# An Acidic Helix Beside a Hydrophobic Patch: A Nanobody Against a Heavy Metal-Responsive Regulator

## The site and the starting design

The target was a heavy metal-responsive transcriptional regulator from Alphaproteobacteria, or possibly one domain of it. Its chosen surface set two chemical demands side by side. One helix carried acidic E47 and E51 close to basic K54, while W55, M58, F76, M77 and A86 offered a nonpolar patch, with R83 at its edge. A binder had to answer charge in one place and bury greasy surface in the other.

The binder was a nanobody, numbered sequentially along the chain. The structures and binding outcomes below were all computed from predicted interfaces; none has been measured.

Target sequence: MVPVMLISQIAKQTGVTKDAIRHYVNLGLLRPTPRRAGSRVYKDFSEQDSERLKWIIMGKSLGFTLSEIEHYLTMFMDNNLSREDAAEMFRAKLSEVEDRINQLQTIKARLTEKLETTYSE

Starting binder sequence: EVQLVESGGGLVQAGGSLGLSCSASGLTSRISSMGWYRQAPGKQREFVARIYLFFPEEYADTVKGRFTISRDNAKNTVYLQMNSLKPEDTAVYYCSSFDRGFNQYWGQGTLVTVSS

In the starting model, the binder's R50 formed a salt bridge with the target's E51, and its E58 formed one with K54. The binder's F54, F55 and F102 covered much of the nonpolar patch, and F98 lay against E47, Q48 and E51.

## The acidic helix: E47, E51 and K54

Step 1 combined F to K at position 98 with Q to E at position 104. F98 had packed against the target's E47, Q48 and E51, while Q104 only grazed E47 and Q48. In the presence of both mutations, predicted binding to the target appeared essentially unaffected, and the working design was kept. K98 formed a salt bridge with E51, but R50 lost its own. The new charge pairing probably offset the lost aromatic packing.

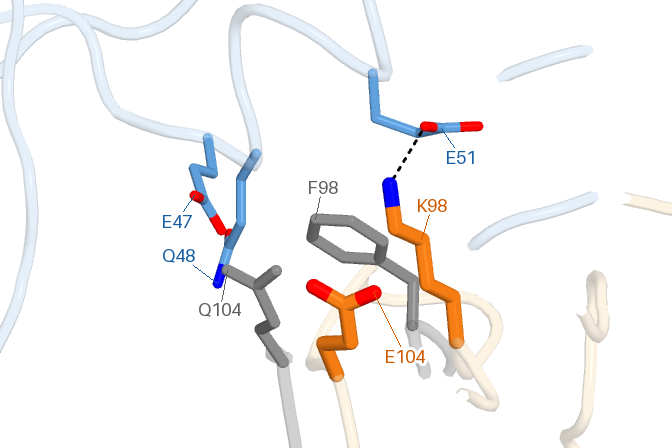
F98K and Q104E near the target's E47, Q48 and E51, with old side chains gray, new ones orange and target residues blue. Each close-up shows one of several predicted models, with close polar atoms joined by dashes; the text counts only contacts that most of the models share.

Step 2 introduced S to I at position 33, Y to L at 52 and E to R at 58. In the working design, S33 brushed the target's E51, Y52 packed against it, and E58 held K54 in a salt bridge. Binding was evaluated computationally for the trio, which hurt it severely, so the working design stood. The model gave no dependable placement, hence no new contacts to read. R58 would have set a positive charge near K54, a plausible contributor.

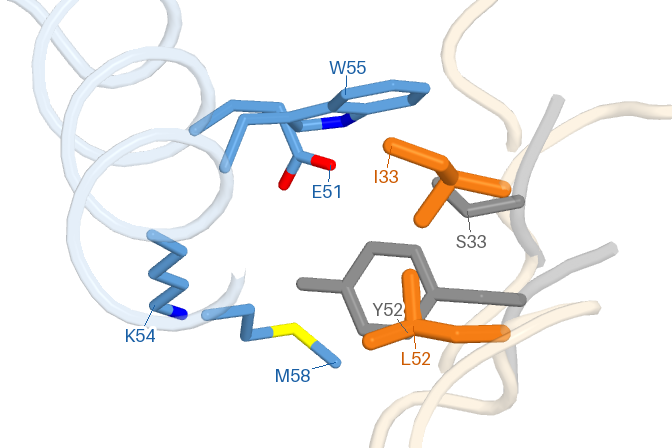
Y52L and S33I, laid onto the earlier design's pose, near the target's E51, K54, W55 and M58.

Step 3 paired S to G at position 33 with Y to D at 52, again replacing a light touch and a packing contact on the target's E51. With these mutations introduced, the complex was predicted to be far weaker, and they were not carried forward. No reliable interface remained to inspect. An aspartate near E51 probably added repulsion between like charges.

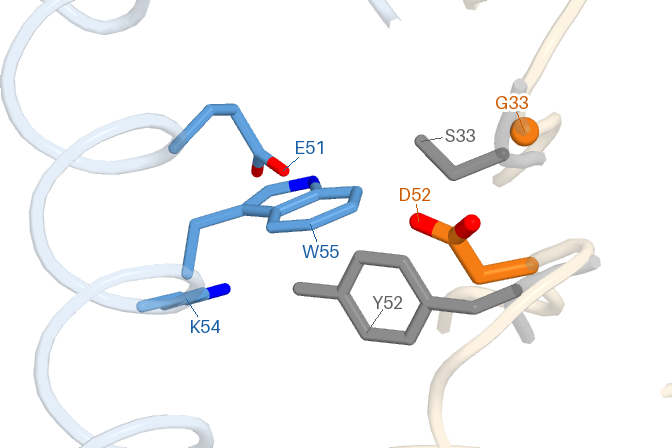
Y52D and S33G near the target's E51, K54 and W55.

Step 4 brought together S to G at position 33, R to N at 50 and Y to F at 52. R50 had formed the salt bridge with the target's E51, which S33 and Y52 also touched. With all three, the predicted affinity of the binder fell sharply, and the working design was retained. The new arrangement could not be placed with confidence. N50 had no charge to offer E51, but step 1 had lost the same salt bridge without a predicted penalty, so this was at most part of the reason.

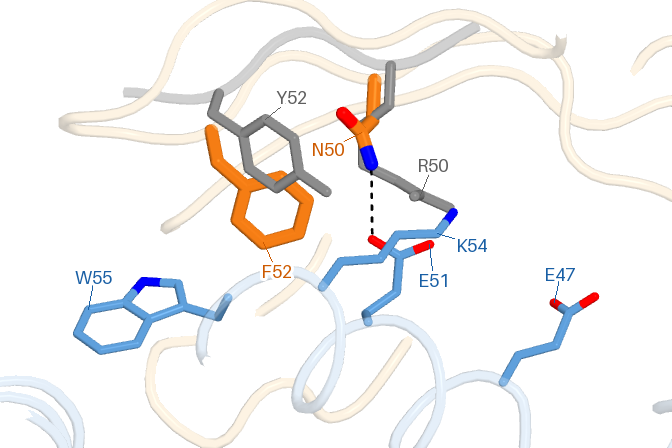
R50N and Y52F near the target's E47, E51, K54 and W55.

## The CDR2 edge: K54, W55 and M58

Step 5 joined P to F at position 56 and E to W at 58 with the step 1 pair, F to K at 98 and Q to E at 104. P56 had barely reached the target's M58, and E58 had held K54 in a salt bridge. Introducing the four mutations into the binder increased its predicted affinity for the target, and they became the working design. F56 packed against K54, W55 and M58, W58 against K54, I57 and M58, and K98 formed salt bridges with E47 and E51. The binder also shifted, bringing F55 against F76, L81 and A86. Since the 98/104 pair alone had been neutral, the gain probably came from the two new aromatic residues, though their shares could not be separated.

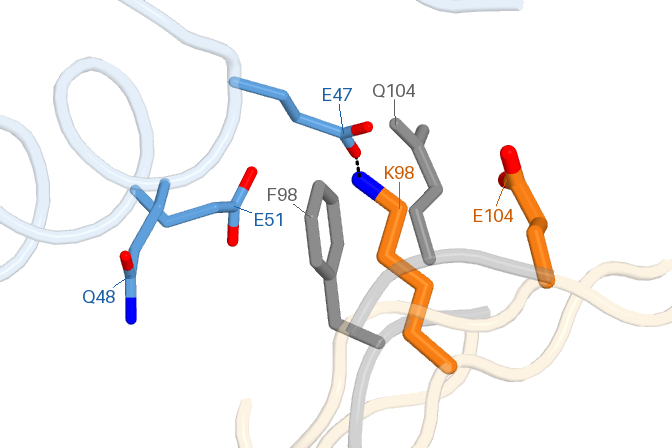
F98K and Q104E near the target's E47, Q48 and E51.

Step 6 tested Y to L at position 52 with E to R at 57. In the new working design, Y52 both hydrogen-bonded to the target's E51 and packed against it; E57 only skimmed M58. The predicted interaction between the target and this variant suffered badly, and the working design was unchanged. No trustworthy pose emerged. Leucine's side chain cannot hydrogen-bond, which probably mattered at E51.

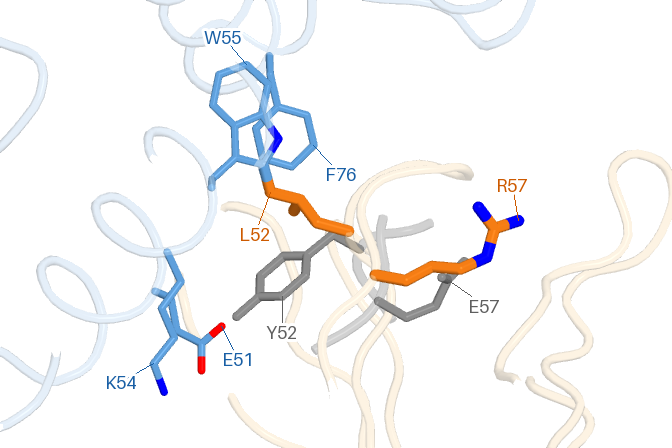
Y52L and E57R near the target's E51, K54, W55 and F76.

## The hydrophobic patch and its rim

Step 7 changed F to E at position 54, F to M at 55, W to I at 58 and K to H at 98. F54 had packed against the target's S82, R83 and A86, and F55 against W55, F76, L81, A86, M89 and F90. W58 had covered K54, I57 and M58, while K98 paired with E47 and E51. In the presence of these mutations, modelled binding appeared greatly diminished, and none was kept. The binder could not be placed securely. Loss of aromatic surface at three positions was a likely contributor.

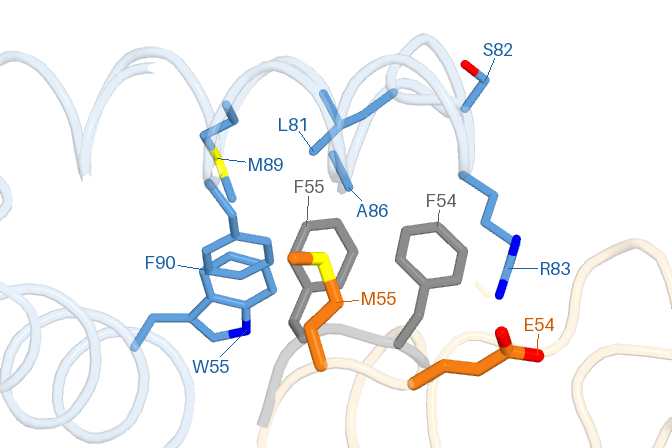
F55M and F54E, laid onto the earlier design's pose, near the target's W55, L81, S82, R83, A86, M89 and F90.

Step 8 combined R to D at position 50 with F to M at 54. R50 now only grazed the target's E51, while F54 still packed against S82, R83 and A86. Binding was evaluated by prediction for the pair, which hurt it severely; the working design stayed in place. The contacts could not be resolved. D50 would have faced E51 with like charge, a probable cost.

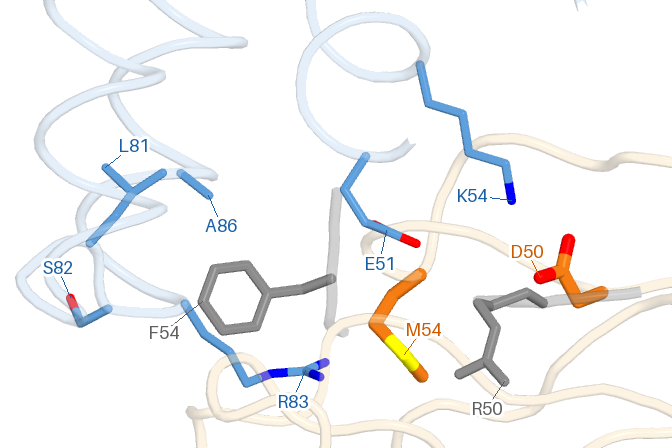
F54M and R50D near the target's E51, K54, L81, S82, R83 and A86.

Step 9 introduced F to L at position 55, F to Y at 56, R to H at 100 and F to V at 102. F55 and F56 had packed along the target's W55 and M58, with F55 reaching on to F90. R100 had rested on N79, and F102 on Q48, E51 and M77. When these mutations were introduced, the complex was predicted to be far weaker, and the working design was kept. Its geometry was too uncertain to interpret. Smaller, nonaromatic residues at 55 and 102 probably covered less of the patch.

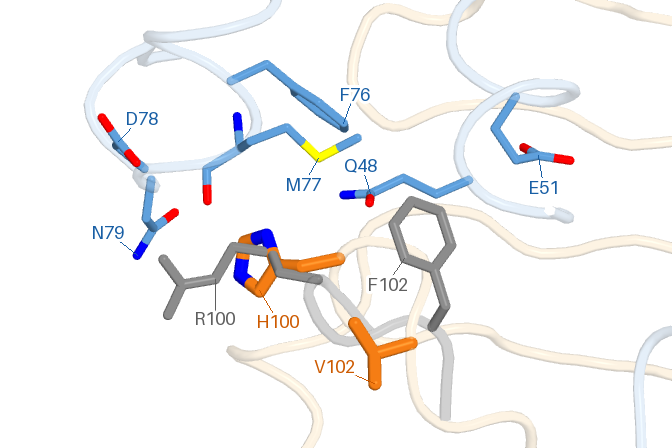
R100H and F102V, laid onto the earlier design's pose, near the target's Q48, E51, F76, M77, D78 and N79.

Step 10 set S to M at position 29, S to G at 32, F to Y at 55 and R to L at 100. S29 had no steady contact with the target, S32 packed against F76, F55 lay across the patch from W55 to F90, and R100 touched N79. With this set, the binder's predicted affinity fell steeply, and the set was dropped. No settled interface was available, and the earlier contacts did not single out a cause.

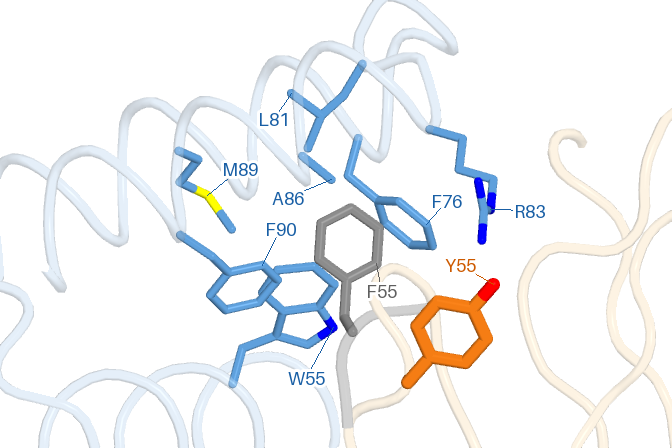
F55Y, laid onto the earlier design's pose, near the target's W55, F76, L81, R83, A86, M89 and F90.

Step 11 combined R to Y at position 50, Y to N at 52, F to D at 54 and R to K at 100. These residues had, in turn, skimmed the target's E51, hydrogen-bonded to and packed against E51, packed against S82, R83 and A86, and rested on N79. Introducing them into the binder greatly decreased its predicted affinity for the target, leaving the working design in force. The pose was again unresolved. Two aromatic rings gave way to small polar residues, a likely loss of packing.

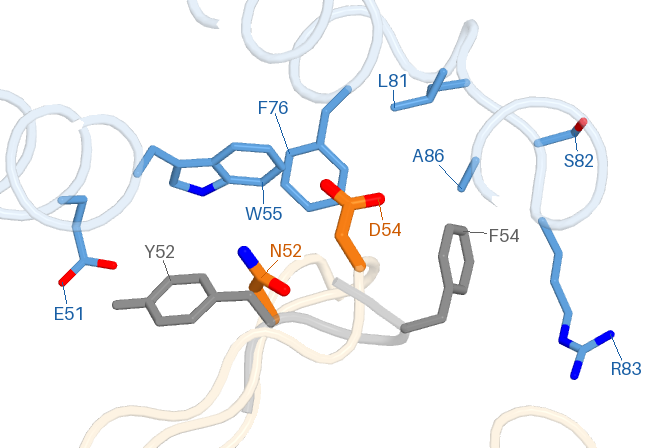
F54D and Y52N, laid onto the earlier design's pose, near the target's E51, W55, F76, L81, S82, R83 and A86.

## CDR1 and CDR3 around the N80–R83 loop

Step 12 brought S to D at position 29, K to F at 98 and R to Y at 100. S29 had made no steady contact, K98 had paired with the target's E47 and E51, and R100 had packed against N79. The predicted interaction between the target and this variant benefited greatly, and it became the working design. The binder shifted again: Y100 packed against W55, F76, L81, S82, R83 and A86, while F98 returned to E47, Q48 and E51. The backbone of D29 hydrogen-bonded with that of R83. An aromatic residue at 100 probably suited this largely nonpolar pocket better than arginine, but the three mutations were not tested apart.

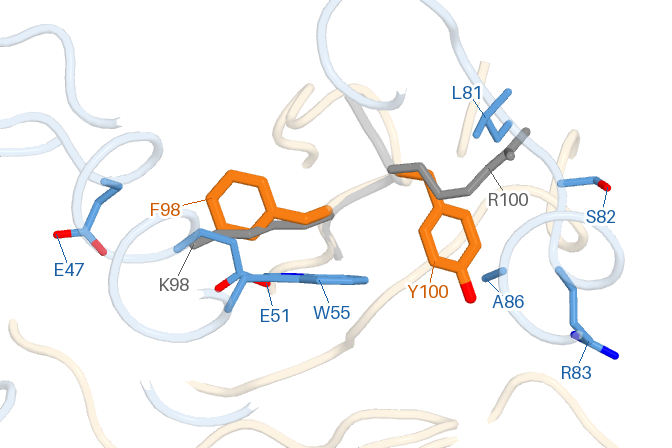
R100Y and K98F, with the old binder laid onto the new pose, near the target's E47, E51, W55, L81, S82, R83 and A86.

Step 13 paired R to H at position 30 with E to Q at 104. R30 had barely met the target's N80 and L81, and E104 sat near E47 with like charge. In the presence of both mutations, predicted binding appeared enhanced, and they were carried forward. The H30 side chain hydrogen-bonded to the backbone of N80 and L81 and packed against L81 and S82; Q104 merely grazed E47 and Q48. New contacts at 30 and relief of repulsion at 104 could each have helped.

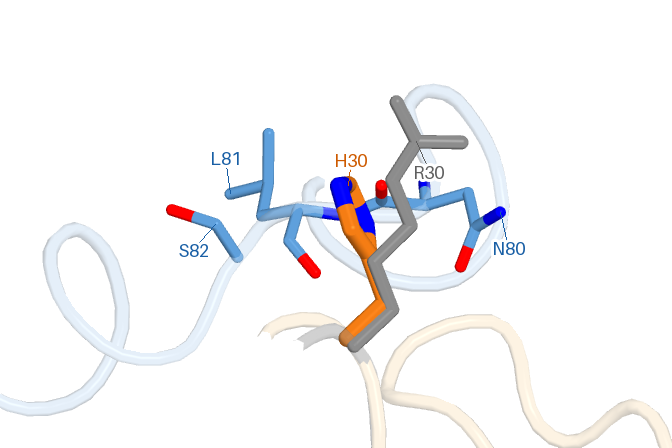
R30H near the target's N80, L81 and S82.

Step 14 introduced H to Q at position 30, S to D at 32 and F to L at 55. H30 held the loop as just described, S32 only touched the target's W55, and F55 packed against W55, M58, G59, L62 and F90. Binding was evaluated computationally for the three, which hurt it, so the working design remained. D32 gained a hydrogen bond to W55, but Q30 only skimmed N80 and L81, and L55 no longer packed against G59 or L62. The smaller contact surface at 30 and 55 probably outweighed the new bond.

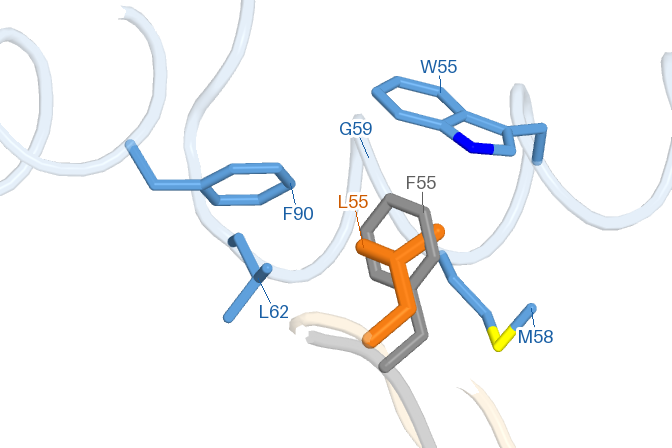
F55L near the target's W55, M58, G59, L62 and F90.

## CDR2 and CDR3 across the whole site

Step 15 combined Y to M at position 52 with Y to P at 100. Y52 had hydrogen-bonded to the target's E51 and packed against it and M58; Y100 had packed from W55 to A86. With the pair introduced, the complex was predicted to be far weaker, and the working design was retained. M52 moved onto K54 and W55, and P100 kept only F76. The D29 backbone bond to R83 was lost too. Proline's smaller, nonaromatic side chain probably left much of the pocket uncovered.

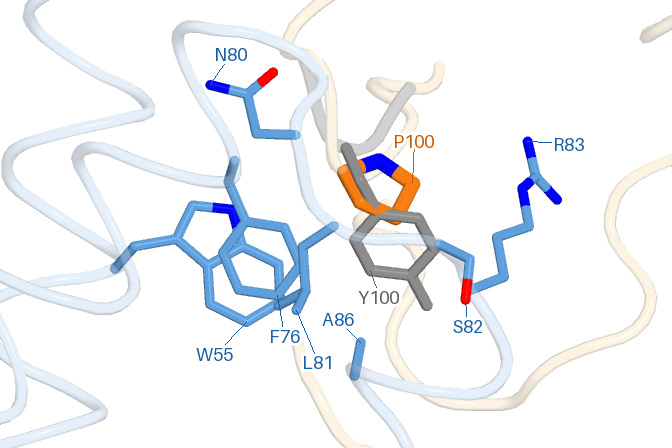
Y100P near the target's W55, F76, N80, L81, S82, R83 and A86.

Step 16 changed F to L at position 98 and G to L at 101. F98 had packed against the target's E47, Q48 and E51, and G101 had lightly met F76. With both, the binder's predicted affinity fell sharply, and neither was adopted. L98 reached only E51, although L101 gained packing on M77. S33 lost its hydrogen bond to E51, and Y52 its packing there. Leucine probably covered the acidic helix less fully than phenylalanine, while added bulk at 101 may have disturbed the fit.

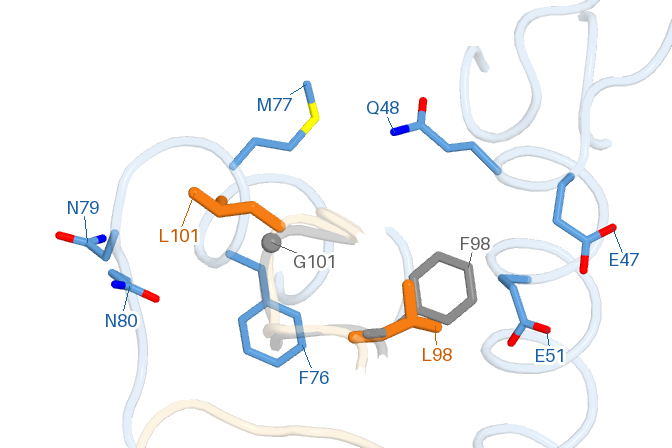
G101L and F98L near the target's E47, Q48, E51, F76, M77, N79 and N80.

Step 17 set H to R at position 30, F to G at 56, W to E at 58 and Y to R at 100. H30 and Y100 had gripped the target's N80–R83 loop, F56 had only brushed M58, and W58 had packed against K54, I57 and M58. Introducing these mutations greatly decreased the binder's predicted affinity, so the working design stayed. The pose shifted. E58 formed a salt bridge with K54, and the R100 side chain hydrogen-bonded to the backbone of L81, but R30 had no steady contact and Y52 lost its bond to E51. The added polar contacts probably did not repay the lost aromatic packing.

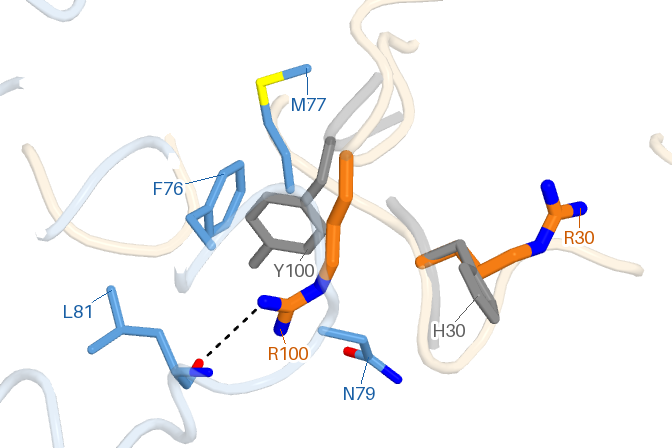
Y100R and H30R, with the old binder laid onto the new pose, near the target's F76, M77, N79 and L81.

Step 18 introduced F to Y at position 54, F to W at 56, G to L at 101 and F to W at 102. F54 had packed against the target's A86, A87 and F90, and F102 against E51, R52, W55, L73 and M77; F56 and G101 made only light contact. The predicted interaction between the target and this variant suffered severely, and the working design was left intact. No dependable placement was found. Larger side chains at all four positions may have been too bulky for the site.

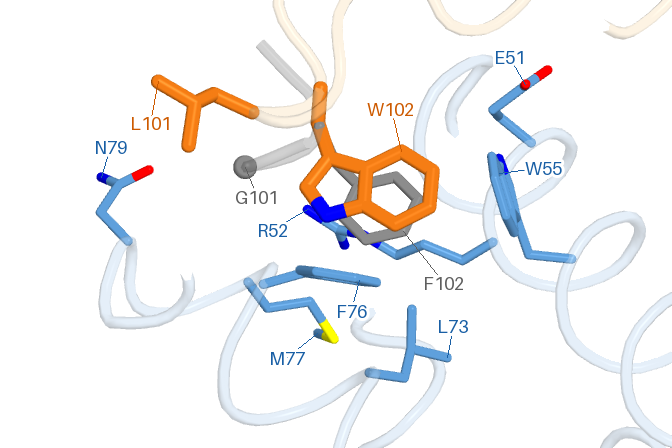
F102W and G101L near the target's E51, R52, W55, L73, F76, M77 and N79.

The best design overall was therefore the one reached at step 13, predicted to bind far more tightly than the start. It differed from the start by S29D, R30H, P56F, E58W and R100Y.

Final binder sequence: EVQLVESGGGLVQAGGSLGLSCSASGLTDHISSMGWYRQAPGKQREFVARIYLFFFEWYADTVKGRFTISRDNAKNTVYLQMNSLKPEDTAVYYCSSFDYGFNQYWGQGTLVTVSS

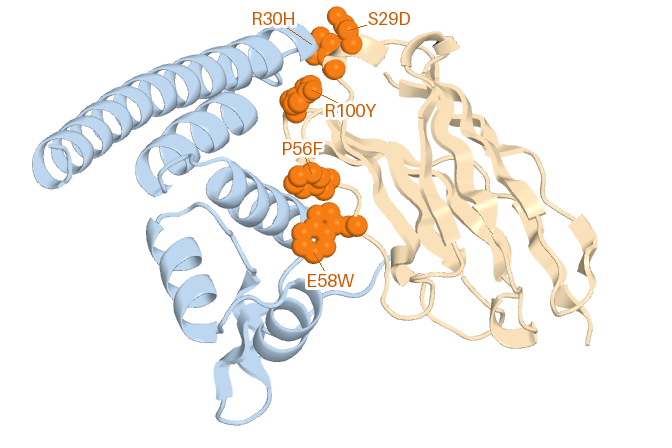
The whole final complex, with the target pale blue, the binder pale orange and the side chains that differ from the start shown as orange spheres.

## What this target wants from a binder

The predictions favored aromatic side chains over the nonpolar patch: phenylalanine at 54, 55 and 102, tryptophan at 58 and tyrosine at 100. Every replacement tried at 54, 55 and 102 accompanied a predicted loss, including other aromatics, so size and polarity seemed to matter as well as the ring. These changes always came in groups, however, and no single position was proven decisive. F56 entered with W58, and its own value remained unclear, since it barely touched the target in the final model.

Against the acidic helix, the predictions favored tyrosine at 52, which combined packing with a hydrogen bond to E51, and serine at 33, which also bonded to E51. Arginine at 50 offered E51 a matching charge, though its salt bridge was not always needed. At 98, phenylalanine and lysine appeared interchangeable in the starting design, while histidine and leucine appeared only in losing groups. Acidic residues facing E47 or E51 were best avoided.

At the N80–R83 loop, histidine at 30 was favored over arginine or glutamine. The contact from D29 ran through its backbone, so the need for aspartate itself stayed uncertain. Glycine at 101 was the safer choice, since leucine there featured only in predicted losses, again alongside other mutations.